Side-chain changes in a nanobody directed at an archaeal protein

The target was a polymerase beta nucleotidyltransferase domain-containing protein from unclassified Theionarchaea.

Target sequence, possibly one domain of the protein: MYGSLPHFLGALLCSYHENVFNTLRLMSSGVEMDIHDIVKALNPFEAVHSIMWFGSSVRGEATEDSDIDICIIEEPGYTLKLKEKLRIIRELPEKVDVSFFHDLPLNIRQEVLQEGEIIYTKGNYYVYTLIKETDFEMVKYRRMQEEYHKEVMKRVKKRLATRR

Starting nanobody, numbered sequentially rather than by an antibody scheme: QVQLQESGGGLVQAGGSLRLSCTVSGRILENFALGWFRQAAGKGREFVAAMNWGLDNTYHTDSVKGRFTISKDSAKNTMYLQMNSLKPEDTAVYYCAHSVVIIGVTEESYYDNWGQGTQVTVSS

Folding the sequences together gives this model.
């Protein structure tokens, strides 16, 4: 059981970038679907828990040639097979770049959650859980990298000392 | 699969107040957008106010800021529009609208489910 989400977390999960989002819809050459259409195409799939909009287009850095980056957060406990992923991708225009959250590298998953916008979600709790888990995993990963680099440097020094 | 029931419209003198209600039923997600739009006679439908239900963000068009307040009662699945200091130019049919898309809440085309509308008439 969890309490209410903090107000600042709500702002993190549902952004203030409405003008940029609408501008991208109007300025997207050859794209016949807007974000509303993307959500409607995807929300019938039971495997879709949440849809995140991320990347340069969310940051307002998109150009006419930029892809629209969409990340699907899979329903907890649901395993998407390749055929299902291909069916989902085929519902969208080629300019829409679709990723599945649990297929992404850890650092990209963190980017999606920290910099992305939720455009559709079945519920806040799971997304909040993913944020906490991903941030914790990033801390753990950085610590492992530090230990590995210390060991590498130790072995390099040993090899240089024996070459003398 | 979502149904909307509006209430609270009526006739009121300029400077008066009304509170509109929109009750949501059916297959309700934890997060969705609810909006109020209005249409004056002979004009297009325009955005008035909206909220992200699960995240409690609210939005108002400039002409109603400070006069209209959007709120909710989660136990009753009801959104309210408190309209104070009403002006004759606020006269319109007010519609409640719903979308599972939780961004772009000022955009009429993002809303899929609409109420029947309730008339608000402000006499001078």

Nothing was measured in a laboratory: every structure and every effect was a computed prediction.

Mutant 1. Changing Ser99 to Pro in the nanobody's CDR3 was predicted to be very harmful. The serine had only grazed target His36, yet the mutant could not be placed reliably. Proline restricts the backbone and lacks an amide hydrogen, so it may have distorted the base of the loop. The starting design remained the baseline.

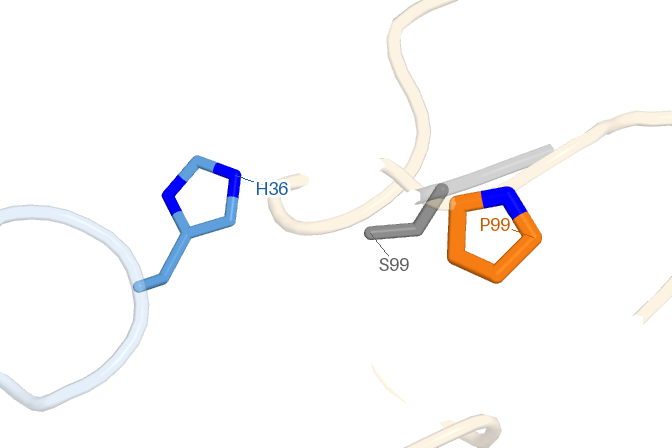
Ser99 to Pro beside target His36, with the old side chain gray, the new one orange and the target blue. Each close-up shows one of several predicted models, with close polar atoms joined by dashes; the text counts only contacts that most of the models share.

Mutant 2. With Leu55 to Asp in CDR2 and Glu107 to Arg in CDR3, the design scored far above the baseline and replaced it. Leu55 had rested against target Gly10 and Cys14, whereas Asp55 met target Pro6. Binder Glu30 also gained a main-chain hydrogen bond with target Lys122. Glu107 had brushed target Arg25, and Arg107 put a like charge near it, which did not explain the gain. Neither change could be credited alone.

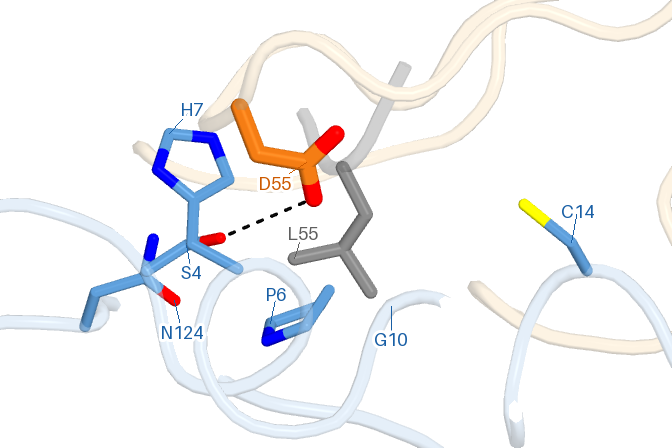
Leu55 to Asp, with target Pro6, Gly10, Cys14 and Asn124.

Mutant 3. Asp55 to Ser in CDR2 ranked worse, so aspartate stayed. Serine gave up the contact with target Pro6 without finding a lasting partner, and the bond between binder Glu30 and target Lys122 disappeared. The carboxylate may have helped to seat the neighboring loops.

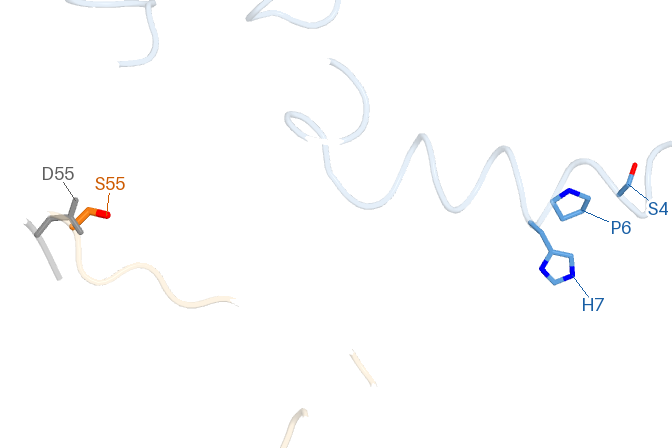
Asp55 to Ser, with target Ser4, Pro6 and His7.

Mutant 4. Asp55 to Pro in CDR2, together with Tyr110 to Phe in CDR3, was strongly disfavored by the calculation and was dropped. Asp55 had contacted target Pro6, while Tyr110 had lain against target Phe21 and His36, with a backbone hydrogen bond to the latter. No dependable complex emerged, leaving open whether the proline, the missing hydroxyl or both were responsible.

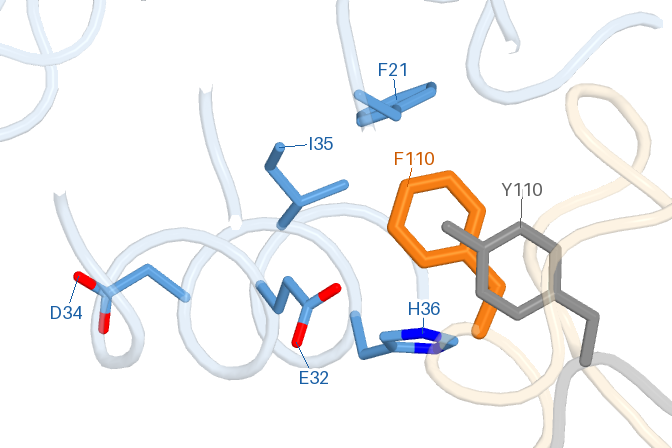
Tyr110 to Phe, with target Phe21, Asp34 and His36.

Mutant 5. Asp112 to Ser in CDR3 was expected to give a much weaker binder and was not kept. The aspartate had formed a hydrogen bond with target His36 and a salt bridge with target Lys40. The mutant's placement was uncertain, plausibly because a short, neutral serine could not replace that charged anchor.

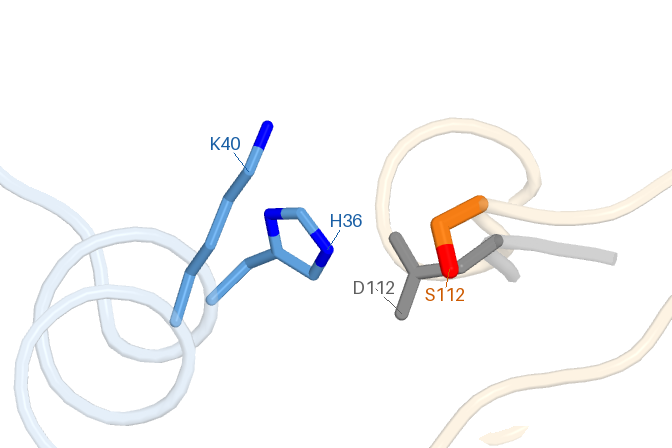
Asp112 to Ser, with target His36 and Lys40.

Mutant 6. Tyr59 to Pro in CDR2 scored far below the baseline, which stood. The tyrosine had leaned on target Cys14, but proline kept no regular contact. The nanobody shifted, separating its Glu30 from target Lys122 and its Ile103 from target Trp53. Either the missing ring or a strained backbone could have caused these wider losses.

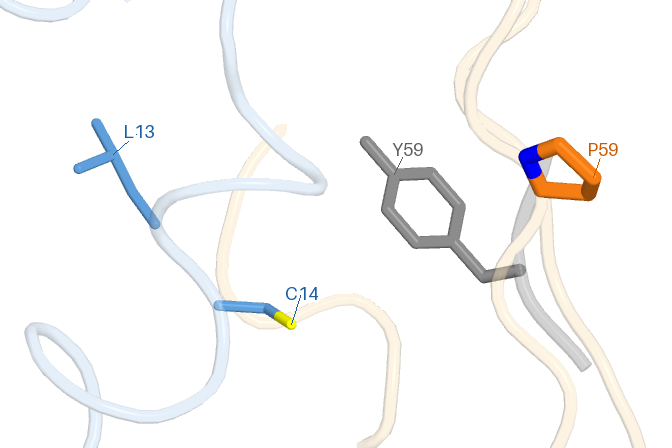
Tyr59 to Pro, with target Leu13 and Cys14.

Mutant 7. Combining Asn31 to Ile in CDR1 with Val100 to Ala in CDR3 ranked far worse, and neither was retained. Asn31 had lightly touched target Thr121 and Asn124, and Val100 had sat against target Tyr120. The mutant found no convincing binding position. Losing a polar amide or shrinking a hydrophobic contact might each have contributed.

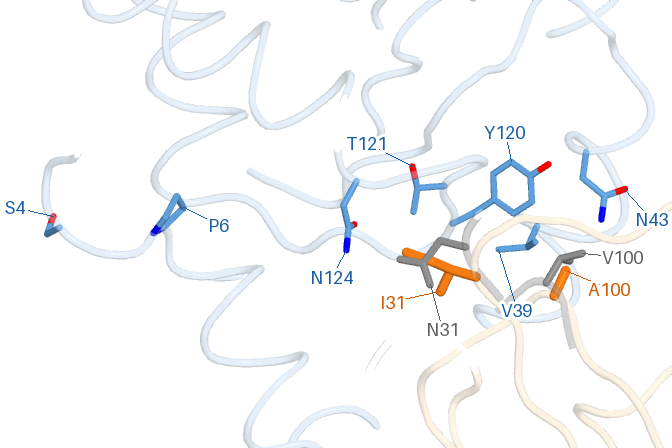
Asn31 to Ile and Val100 to Ala, with target Tyr120, Thr121 and Asn124.

Mutant 8. Leu29 to Glu in CDR1 and Asn57 to Ile in CDR2 were jointly predicted to be harmful and were set aside. Glu29 preserved leucine's contacts with target Tyr120 and Lys122 and added a hydrogen bond to Tyr120. Position 57 traded a faint contact with target Gly10 for one with Leu13, and the nanobody moved. The added bond apparently failed to offset a cost of one or both changes.

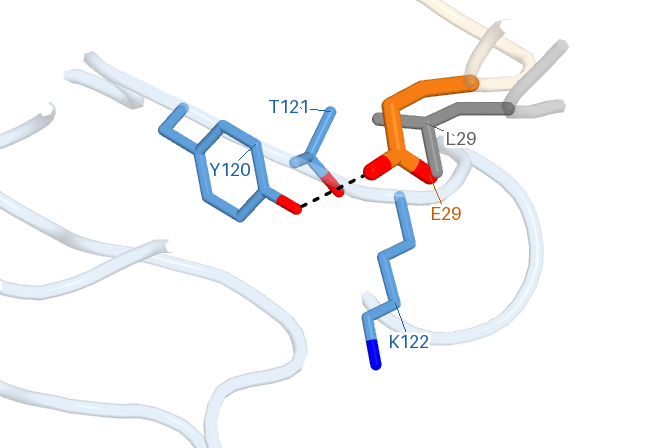
Leu29 to Glu, with target Tyr120, Thr121 and Lys122.

Mutant 9. For Asp112 to Asn in CDR3, the prediction was a much weaker binder, and aspartate was retained. The original residue had engaged target His36 and Lys40, whereas the mutant had no well-defined placement. Asparagine has nearly the same size and can still form hydrogen bonds, so this result and the serine result together suggested that the negative charge mattered.

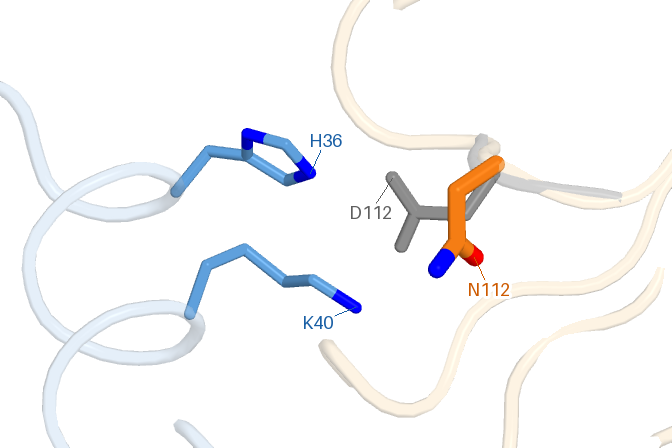
Asp112 to Asn, overlaid on the baseline's pose, with target His36 and Lys40.

Mutant 10. Tyr59 to Asn in CDR2, paired with Gly104 to Thr in CDR3, scored far below the baseline and was discarded. Tyr59 had contacted target Cys14, and Gly104 had just reached target Phe21. The new complex was too uncertain to interpret, although loss of the ring and crowding at the glycine were both possible causes.

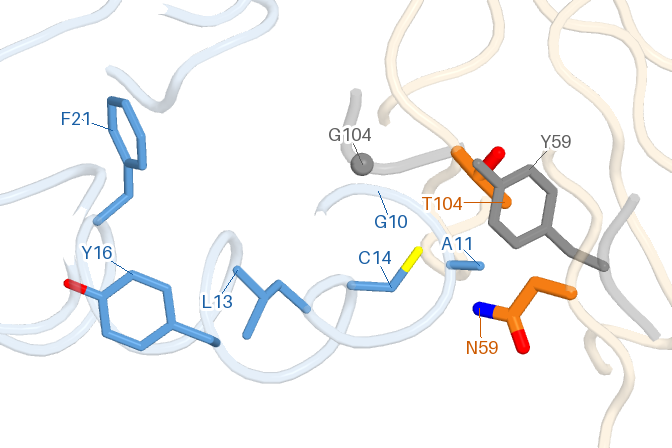
Tyr59 to Asn and Gly104 to Thr, with target Cys14, Tyr16 and Phe21.

Mutant 11. The CDR3 changes Gly104 to Val and Ser109 to Asp were heavily disfavored, leaving the baseline in place. Valine, like glycine, only skimmed target Phe21. Position 109 stayed marginally in touch with target His36 but left Arg25. The larger losses lay elsewhere: the nanobody shifted, its Leu29 and Glu30 lost their hold on target Lys122, and its Asp112 lost the hydrogen bond to target His36. An altered loop shape may have been responsible.

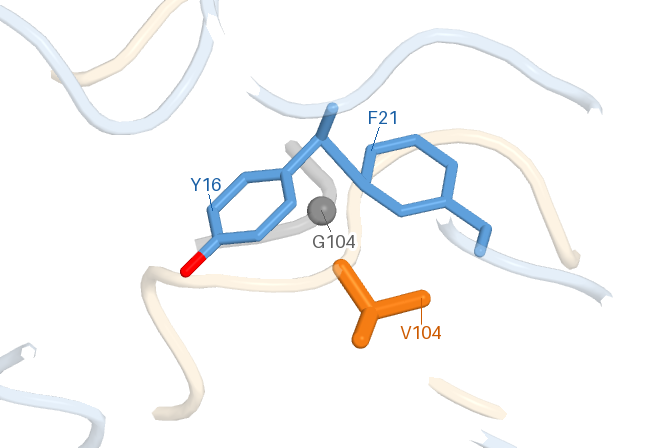
Gly104 to Val, with target Tyr16 and Phe21.

Mutant 12. Asn31 to Asp in CDR1 with Asp56 to Gly in CDR2 was predicted to be harmless, ranking about level with the baseline. Asp31 made a hydrogen bond to target Asn124 where the contact had been slight, while Gly56 lost a glancing contact with target His7. Binder Arg107 came to rest on target Phe21. Gains and losses may have cancelled, and the pair was not adopted.

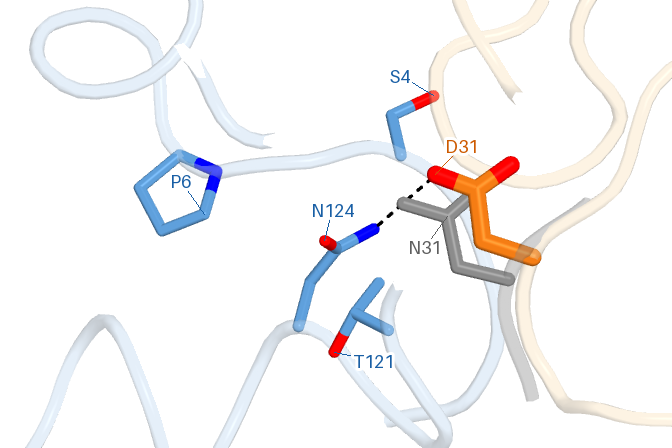
Asn31 to Asp, with target Ser4, Pro6, Thr121 and Asn124.

Mutant 13. Leu29 to Asn in CDR1 ranked better and became the baseline. Asparagine replaced leucine's packing against target Tyr120 with a hydrogen bond and kept contact with target Lys122 as the nanobody repositioned. A compact, neutral polar group seemed to suit this site. Glutamate had also bonded to Tyr120, but its accompanying change prevented a direct comparison.

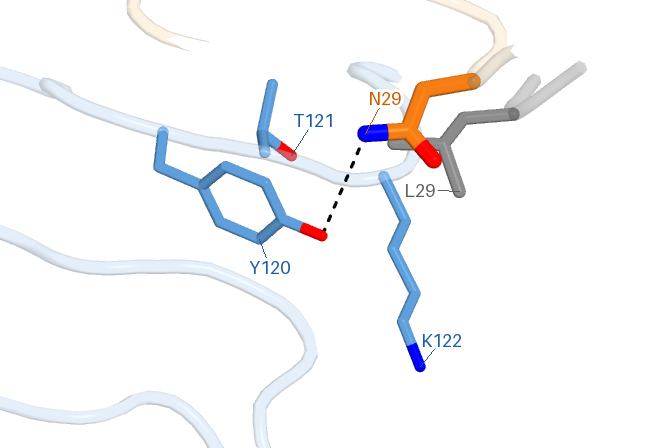
Leu29 to Asn, with target Tyr120, Thr121 and Lys122.

Mutant 14. Ile102 to Leu in CDR3 was predicted to be helpful and was carried forward. Both residues made a main-chain hydrogen bond with Ile119 in a target strand. The packing, however, moved from target Ile118 and Ile119 to Ile119, Tyr120 and Thr121. Branching farther from the backbone probably let an equally large hydrophobic group fit the strand better.

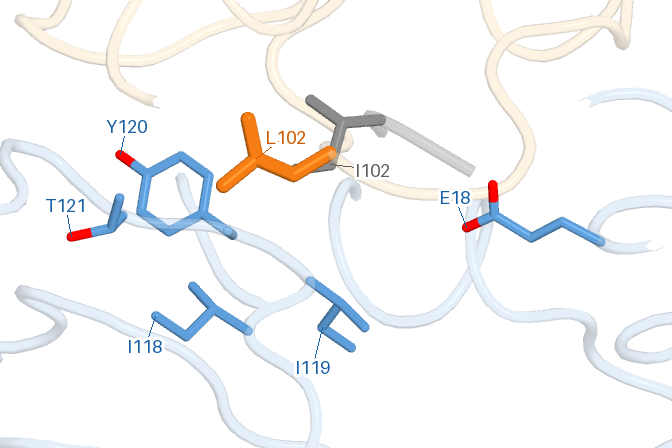
Ile102 to Leu, with target Ile118, Ile119, Tyr120 and Thr121.

Mutant 15. A design with Val105 to Pro and Ser109 to Lys in CDR3 was expected to be a weaker binder and was not kept. Light contacts with target Asn19 and His36 gave way to Pro105 against target Leu13 and a salt bridge from Lys109 to target Asp34. The nanobody shifted, its Tyr110 exchanged target Asp34 for Ile35, and its Asp55 lost a hydrogen bond that the baseline made to target Asn124. The rearrangement may have cost more than the new contacts supplied.

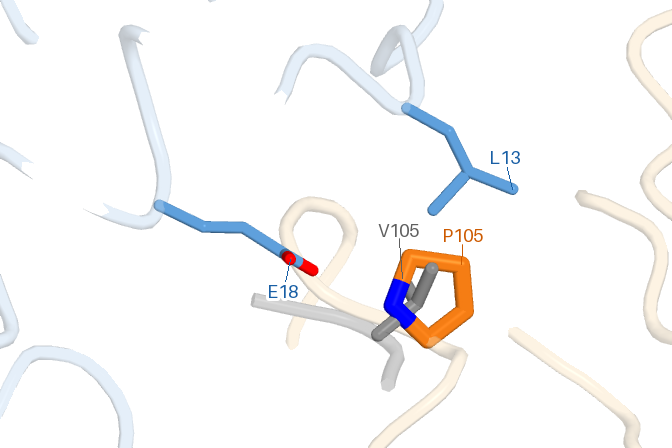
Val105 to Pro, with target Leu13 and Glu18.

Mutant 16. Asn57 to Lys in CDR2 scored about the same as the baseline and did not replace it. Asparagine had lacked a consistent partner, whereas lysine formed a salt bridge with target Glu18, and binder Val105 settled against target Asn19. The contacts did not explain the lack of benefit.

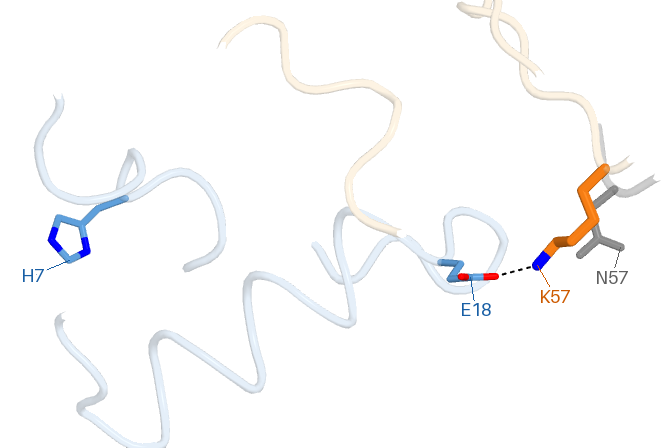
Asn57 to Lys, with target His7 and Glu18.

The best design was mutant 14, which ranked far better than the start and had a confidently predicted interface. It carried Leu29 to Asn, Leu55 to Asp, Ile102 to Leu and Glu107 to Arg.

Final sequence: QVQLQESGGGLVQAGGSLRLSCTVSGRINENFALGWFRQAAGKGREFVAAMNWGDDNTYHTDSVKGRFTISKDSAKNTMYLQMNSLKPEDTAVYYCAHSVVLIGVTRESYYDNWGQGTQVTVSS

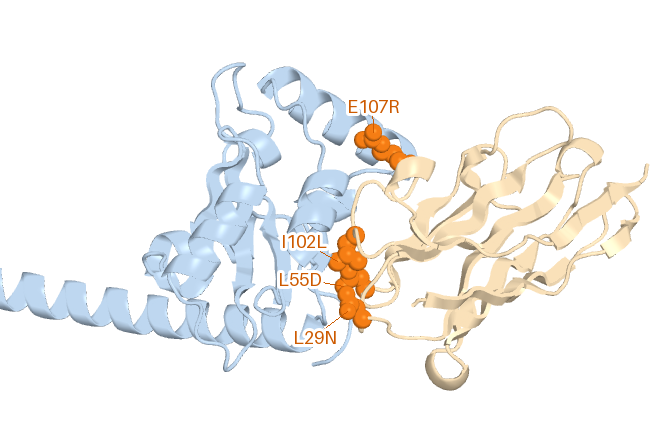
The final complex, with the target pale blue, the nanobody pale orange and the changed side chains as orange spheres.

The predictions favored a binder with a hydrophobic CDR3 center and polar anchors around it. Leucine was preferred to isoleucine at position 102, along the target strand from Ile119 to Thr121. Beside it, binder Val100 met target Tyr120, Val101 met target His36 and Val39, and Ile103 met target Ile35, Trp53 and Ile119. The clearest polar requirement was a negatively charged aspartate at 112, facing target His36 and Lys40. Nearby, binder Tyr110 lay on target Asp34 and His36, and Arg107 ended up bonded to target Thr23 and Asp34, although neither position was tested alone.

In the other loops, the calculation favored asparagine at 29, beside target Tyr120 and Lys122, and aspartate at 55, which finally reached target Asn124. It disfavored serine or asparagine at 112 and proline at 59 or 99. Both mutants that enlarged binder Gly104 also fared badly, though each carried a second change. An added hydrogen bond or salt bridge did not by itself ensure stronger predicted binding.